Researcher: The target is RelE, an addiction module toxin from an unclassified Devosia, possibly just one domain of it. The binder is a nanobody, numbered sequentially along its chain.

Target: MIIRWTQTAQRDRDDAIDYLMEESPQAALLVDQRIDDSLPILHHHPYAGRIGRARGTRELIVPDTPYIAVYRVEGQEILILRLVHMARH

Starting nanobody: QVQLVESGGGSVQAGGSLRLSCAASGSTSSIKRMAWFRQAPGKGREGVAVILGGLTLTDAVKGRFTISQDNAKNTLYLQMNSLKPEDTAMYYCAAAVSYGRLSLVFEPESYAYWGQGTQVTVSS

Predicted complex (target, then binder):
């Protein structure tokens, strides 16, 4: 399974990192690391995320962060659709 | 529109020191990360040190090189101490206008702006 990020999801991630860099650069580094460490589970467990709010989607909680990756399984690909903050979901 | 100009390169004997400078001009308030890279003959560009959000990160030359910046002069520095012949390379200043993925800050592809480079030659 190949993991791809939509342009919108990439923008969500950039915005989250930009916000965190203004608050705490150390938190930004941690969150960015957690995203990179957690999403690879989907290579072998594409349905590890819970059933999402939107039809046909799933949601993977990024451990020890307030962020959720919203994704869809499309053939041999995992498509990351959004990265959202729990408080705004 | 960011322009970067390196200076301070030259020839030095092993064990010596050099300080490289990189003057940034243009839309400098948009810069989020700055870095030093180097390229030895026959090799790819290798990340040396990065500064972002007031944090500094170093790679293979840890402990001998120090990255710093003077915000008032829009200038990035690389202090190189205890130089070795294997440090011989063209040294490049680079800048990015987004933080991007922080795991990729040592990757040359994550930087949009580059200087022309300054040569550092360390003789034994």
């Amino acid at each position: 399974m190949i993991i791809r990020w939509t342009q919108t999801a990439q923008r969500d991630r950039d915005d989250a990192i930009d916000y965190l860099m203004e608050e705490s650069p150390q938190a930004a580094l941690l969150v960015d690391q957690r995203i990179d460490d957690s999403l690879p589970i989907l290579h072998h467990h594409p349905y590890a995320g819970r059933i999402g709010r939107a039809r046909g989607t799933r949601e993977l909680i990024v451990p020890d962060t307030p962020y959720i990756a919203v994704y869809r399984v499309e053939g041999q690909e995992i498509l990351i659709l959004r990265l959202v903050h729990m408080a705004r979901h | 529109q960011v322009q970067l100009v390196e200076s301070g390169g030259g020839s030095v004997q092993a064990g010596g020191s050099l300080r490289l400078s990189c003057a940034a001009s243009g839309s400098t308030s948009s810069i989020k990360r700055m870095a030093w890279f180097r390229q030895a003959p026959g090799k790819g560009r290798e990340g040396v040190a990065v500064i972002l959000g007031g944090l500094t990160l170093t790679d293979a030359v840890k402990g001998r090189f120090t990255i710093s910046q003077d915000n008032a002069k829009n200038t990035l520095y690389l202090q190189m101490n205890s130089l070795k012949p294997e440090d011989t390379a063209m040294y490049y200043c680079a800048a990015a206008v987004s933080y991007g993925r922080l795991s990729l800050v040592f990757e040359p592809e994550s930087y949009a702006y580059w200087g022309q480079g300054t040569q550092v030659t360390v003789s034994s």

Where is the site?

Modeller: It is mostly helical, with the target's nonpolar I17, M21, P25, A28 and L29 among charged R13, D14, D18, D32 and D36. All structures and binding effects here come from prediction, not from experiment.

Researcher: Each design is compared with the parent, the best so far. How does L52->E/L55->E alter recognition of the target?

Modeller: Predicted recognition worsens greatly, with no reliable pose. These CDR2 leucines cover target M21, P25 and L29, a greasy surface that probably cannot accommodate charged glutamates.

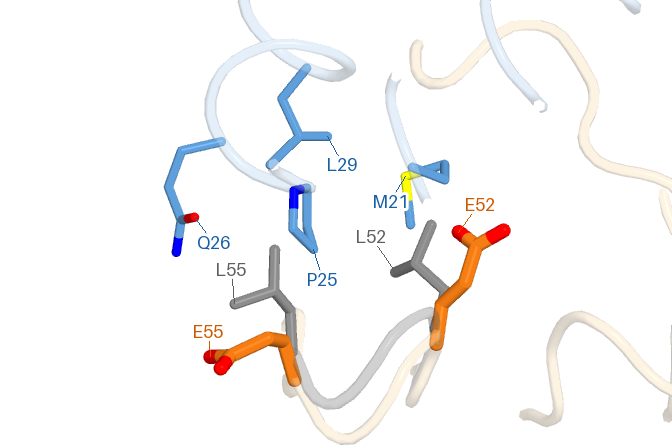
L52->E/L55->E overlaid on the parent's pose near target M21, P25, Q26 and L29, with old side chains gray, new ones orange and target residues blue. These views use one predicted model apiece and draw its polar contacts as dashes; the text counts only contacts that most of the models share.

Researcher: True or false: Y99->R/L102->Y in CDR3 would favor binding.

Modeller: False; it is predicted to disfavor binding strongly, and placement becomes uncertain. Y99 lies against target D18 and M21, and L102 against target I17, A28, L29 and D32. Either replacement could spoil that packing.

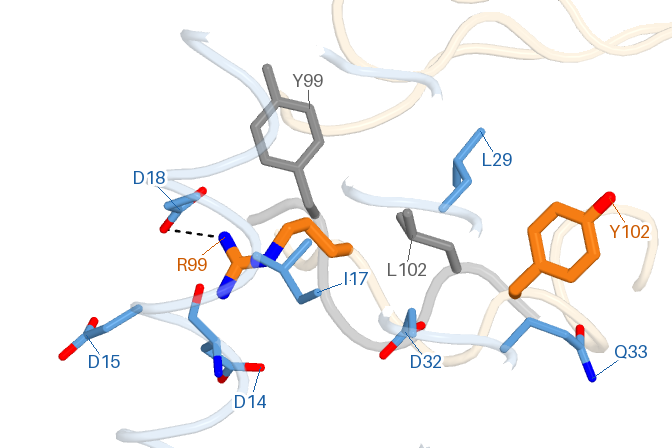
Y99->R/L102->Y with target D14, D15, I17, D18, L29, D32 and Q33.

Researcher: Describe how the L102->R design binds.

Modeller: More weakly than the parent, in the prediction, and without a settled pose. Arginine might pair with target D32, but its charge probably suits the leucine's otherwise nonpolar surroundings poorly.

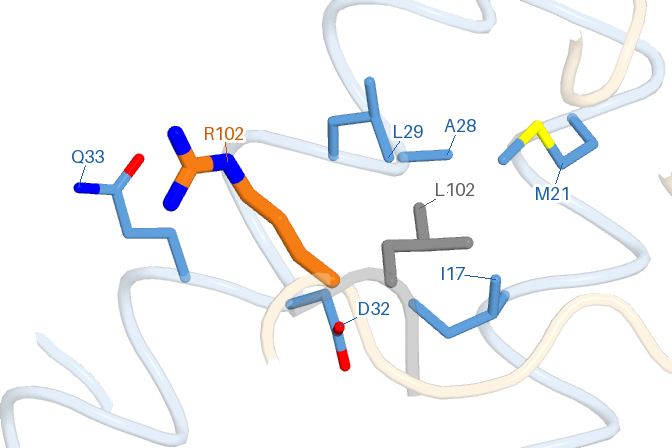
L102->R with target I17, M21, A28, L29, D32 and Q33.

Researcher: What does L55->A/V97->L do to recognition?

Modeller: Modelled recognition worsens, and no dependable pose emerges. Alanine offers less surface to target P25 and L29, a plausible cause, though the mutation at V97, a CDR3 residue without steady contact, may contribute.

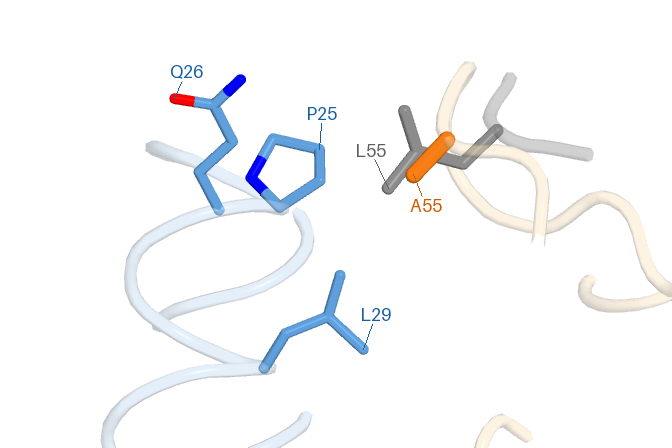
L55->A with target P25, Q26 and L29.

Researcher: True or false: R33->Y/A112->D would favor binding.

Modeller: True, by a large predicted margin, and this becomes the parent. Neither position 33 in CDR1 nor 112 in CDR3 steadily touches the target, before or after, but the binder's L52 now reaches target L29. The effect may be indirect, through loop support, and neither mutation can take sole credit.

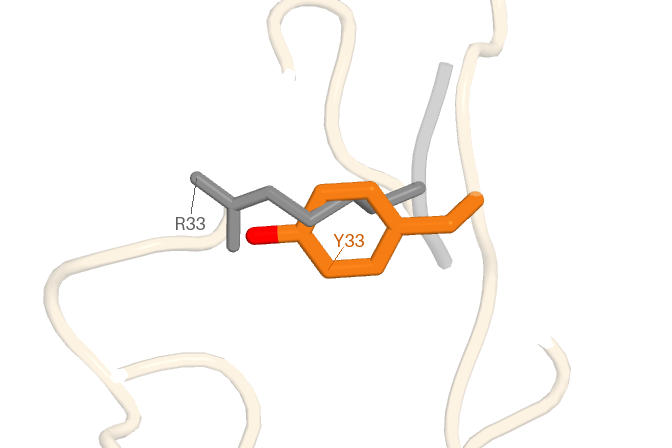
R33->Y, with no target residue close enough to draw.

Researcher: Describe binding with L52->T/L55->I.

Modeller: It is predicted to be weaker. I55 keeps target P25 and Q26 and adds L29, and the binder's S103 gains a backbone hydrogen bond to target D32. But T52 only grazes target M21 and loses L29, suggesting threonine is too small or polar here.

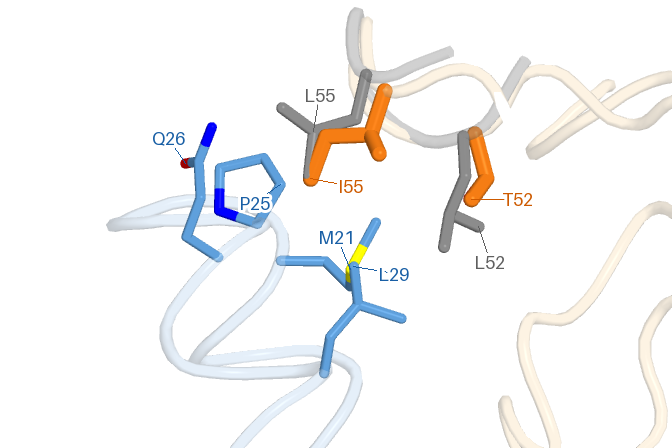
L52->T/L55->I with target M21, P25, Q26 and L29.

Researcher: How does L102->S alter recognition?

Modeller: Predicted recognition worsens sharply, and the pose shifts. Serine hydrogen-bonds to target D32 and, through its backbone, D36, while the binder's K32 gains a salt bridge to target D18. These apparently cannot replace leucine's lost packing against target I17, A28 and L29.

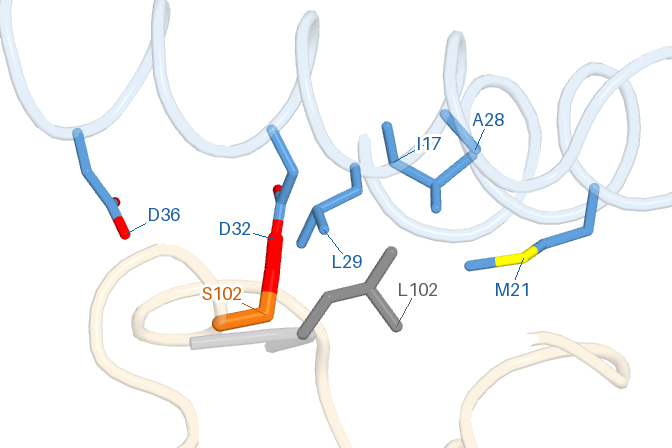
L102->S with target I17, M21, A28, L29, D32 and D36.

Researcher: True or false: L52->Y would favor binding.

Modeller: False; computed binding suffers badly, with no credible pose. Tyrosine may be too bulky for the space leucine fills against target M21 and L29.

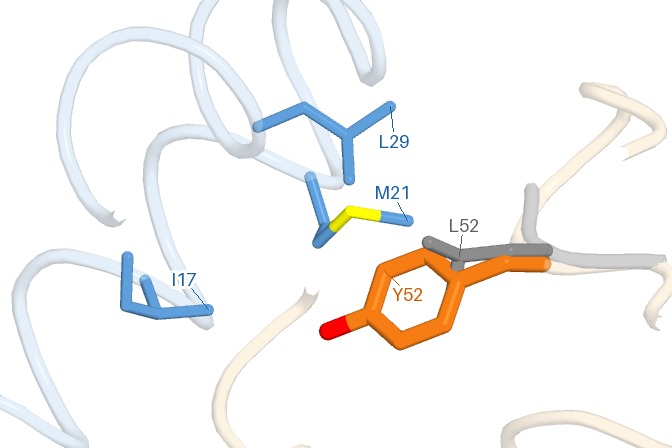
L52->Y overlaid on the parent's pose near target I17, M21 and L29.

Researcher: Describe how the L52->I design binds.

Modeller: About as the parent does, by prediction, so leucine stays. Isoleucine loses target L29 but holds M21, suggesting that similar size and greasiness suffice.

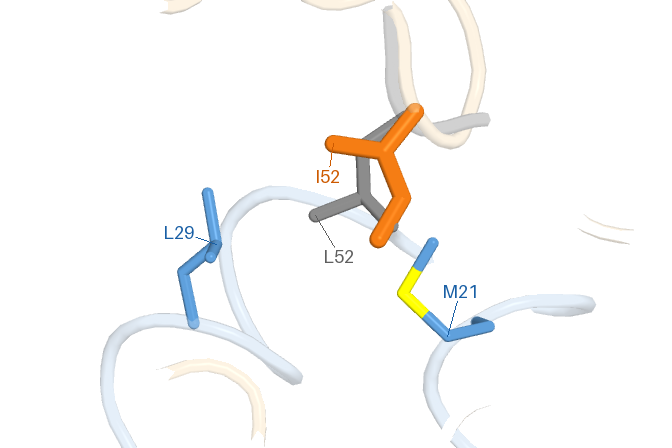
L52->I with target M21 and L29.

Researcher: How does T56->I affect recognition?

Modeller: Predicted recognition is essentially unchanged, and the parent stays. Neither side chain at this CDR2 position makes lasting target contact.

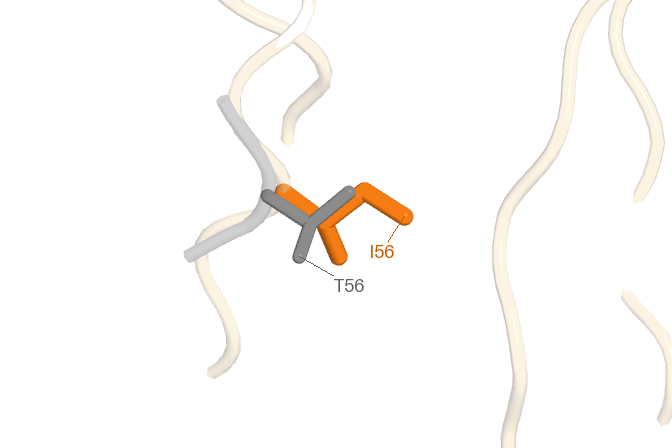
T56->I, with no target residue in drawing range.

Researcher: True or false: Y99->L would favor binding.

Modeller: False; it is predicted to disfavor binding heavily. Leucine touches the same target I17, D18 and M21 as tyrosine, so the contacts don't explain the loss.

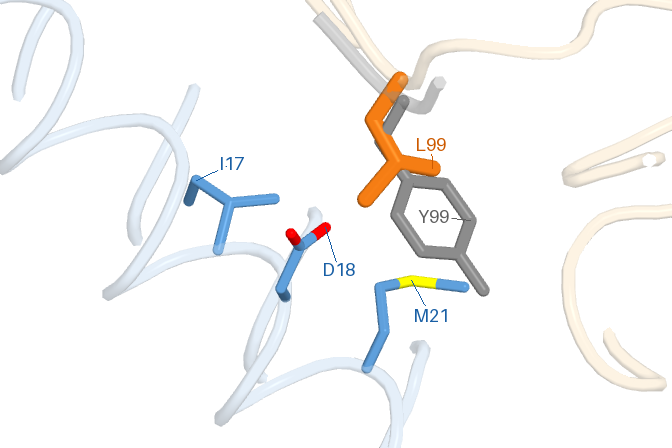
Y99->L with target I17, D18 and M21.

Researcher: Describe binding with Y33->T/L52->I.

Modeller: Modelled binding is weaker. Target L29 passes from binder position 52 to L55, and the binder's Y99 loses target I17 and D18. Since L52->I alone is neutral, suspicion falls on removing Y33, although position 33 still makes no steady contact.

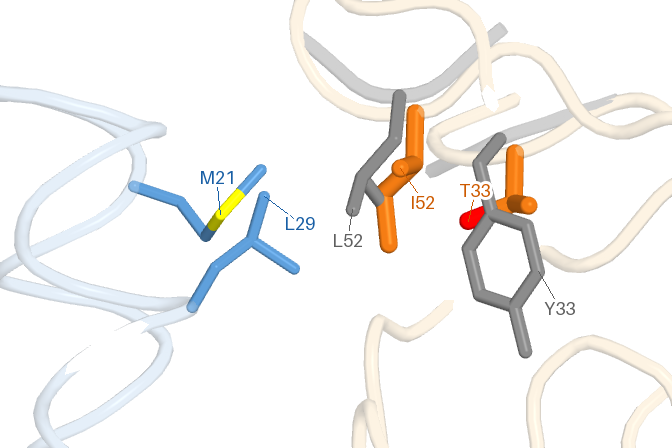
Y33->T/L52->I with target M21 and L29.

Researcher: How does Y99->N alter recognition?

Modeller: Predicted recognition worsens, though less than with leucine. Asparagine hydrogen-bonds to target D18 and keeps M21 but loses I17. Tyrosine's broad ring and polar tip may suit this mixed surface better than either.

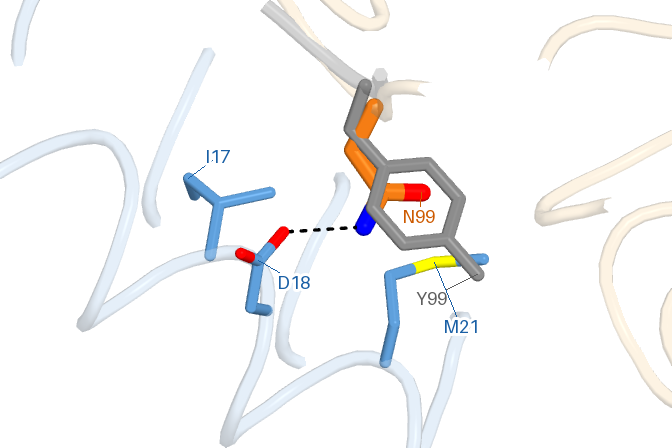
Y99->N with target I17, D18 and M21.

Researcher: True or false: L55->F/L102->W would favor binding.

Modeller: False; predicted binding falls steeply, and the pose is unresolved. The rings may crowd the places leucines occupy, beside target P25 and Q26 and among target I17, A28 and L29. Their effects cannot be separated.

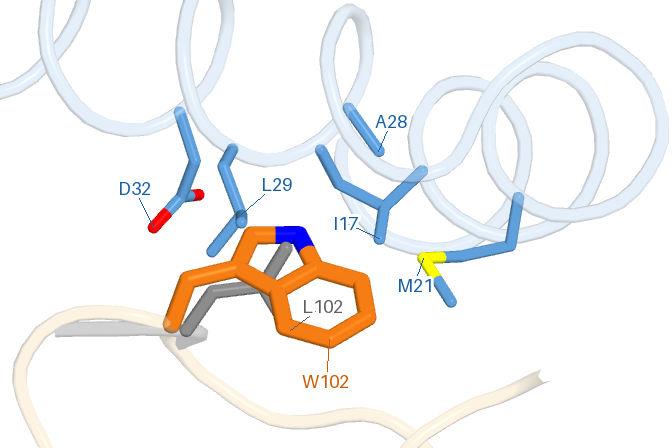
L102->W overlaid on the parent's pose near target I17, M21, A28, L29 and D32.

Researcher: Describe how the R101->H design binds.

Modeller: Much like the parent, in the model, so arginine stays. In CDR3, R101 forms a salt bridge with target D36 but sits near the like-charged target R13. Histidine leaves R13 and hydrogen-bonds to D36. The binder's K32 gains a salt bridge to target D18 while L102 loses target I17 and A28, so gains and losses may cancel.

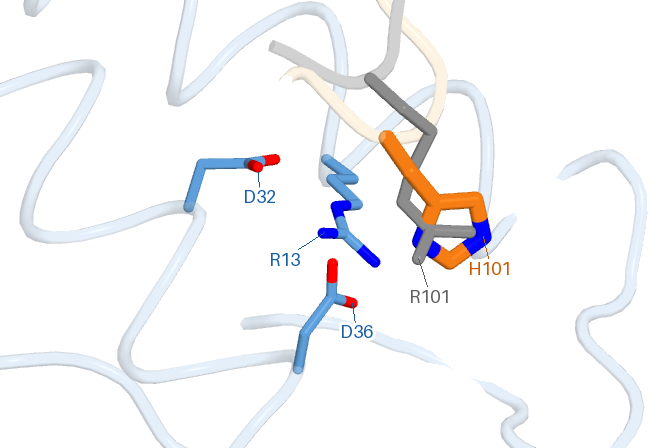
R101->H with target R13, D32 and D36.

Researcher: What does S98->K do to recognition?

Modeller: Predicted recognition improves, and this is the new parent. Neither residue at this CDR3 position holds a steady target contact. Longer-range attraction to acidic residues such as target D14 is possible, but that is an inference.

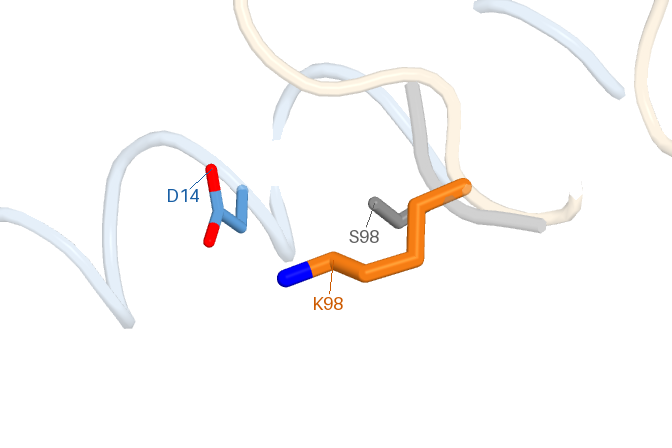
S98->K with target D14.

Researcher: True or false: Y99->H/S103->Y would favor binding.

Modeller: False; the predicted loss is large. H99 hydrogen-bonds to target D18 and touches I17 but gives up M21. Y103, also in CDR3, lies against target D32, Q33 and D36 and hydrogen-bonds to D36, but lacks serine's backbone bond to D32. Either loss might outweigh the additions.

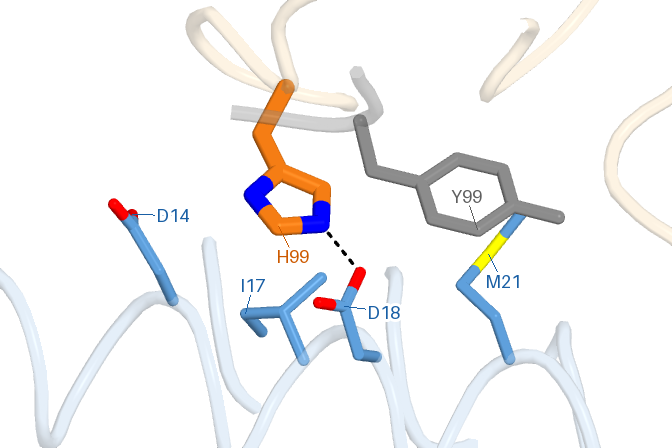
Y99->H with target D14, I17, D18 and M21.

Researcher: Describe binding with G100->Q.

Modeller: It is expected to be far weaker, with no trustworthy pose. This CDR3 glycine just brushes target D14 and I17. Glutamine may lack room, or the loop may need glycine's backbone freedom.

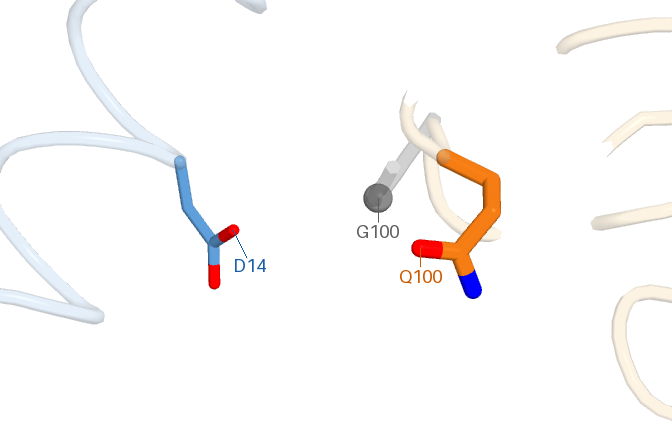
G100->Q overlaid on the parent's pose near target D14.

Researcher: How does Y33->A/T56->I alter recognition?

Modeller: Predicted recognition worsens greatly. Neither position steadily touches the target before or after, yet the binder's L52 loses target L29. T56->I alone is neutral on the previous parent, which again points to Y33, perhaps as a prop for the contacting loops.

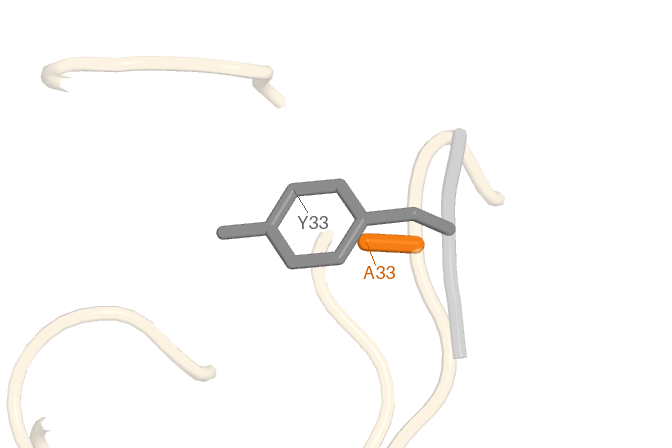
Y33->A, with no target residue near enough to show.

Researcher: Which design is best overall?

Modeller: The one carrying R33->Y/S98->K/A112->D. It is predicted to bind far better than the start, with moderate confidence in the interface.

Final nanobody: QVQLVESGGGSVQAGGSLRLSCAASGSTSSIKYMAWFRQAPGKGREGVAVILGGLTLTDAVKGRFTISQDNAKNTLYLQMNSLKPEDTAMYYCAAAVKYGRLSLVFEPESYDYWGQGTQVTVSS

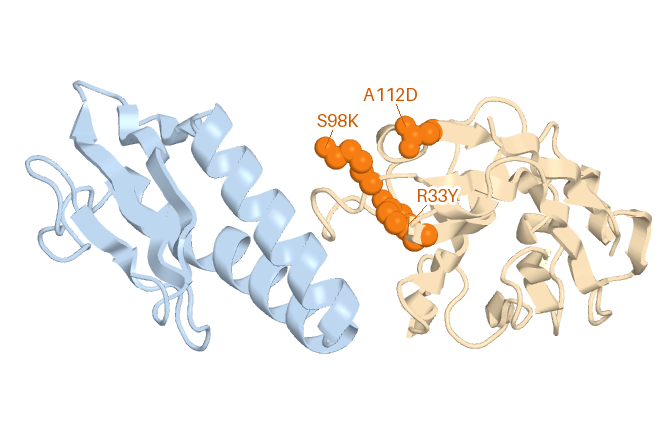
The final complex, with the target pale blue, the binder pale orange and side chains differing from the start as orange spheres.

Researcher: What does this target want from a binder?

Modeller: The predictions favor medium-sized aliphatic side chains on its nonpolar patch: L102 against target I17, A28 and L29, leucine or isoleucine at 52 against target M21, and L55 against target P25. They favor Y99 across target D18 and M21, glycine at 100, and backbone hydrogen bonds from L102 and S103 to target D32. Position 101 accepts arginine or histidine. Away from direct contact, they favor K98 and Y33, the latter introduced together with D112.

They disfavor designs that put charges or bulky rings in place of the interface leucines, shrink Y33, or trade nonpolar packing for extra hydrogen bonds.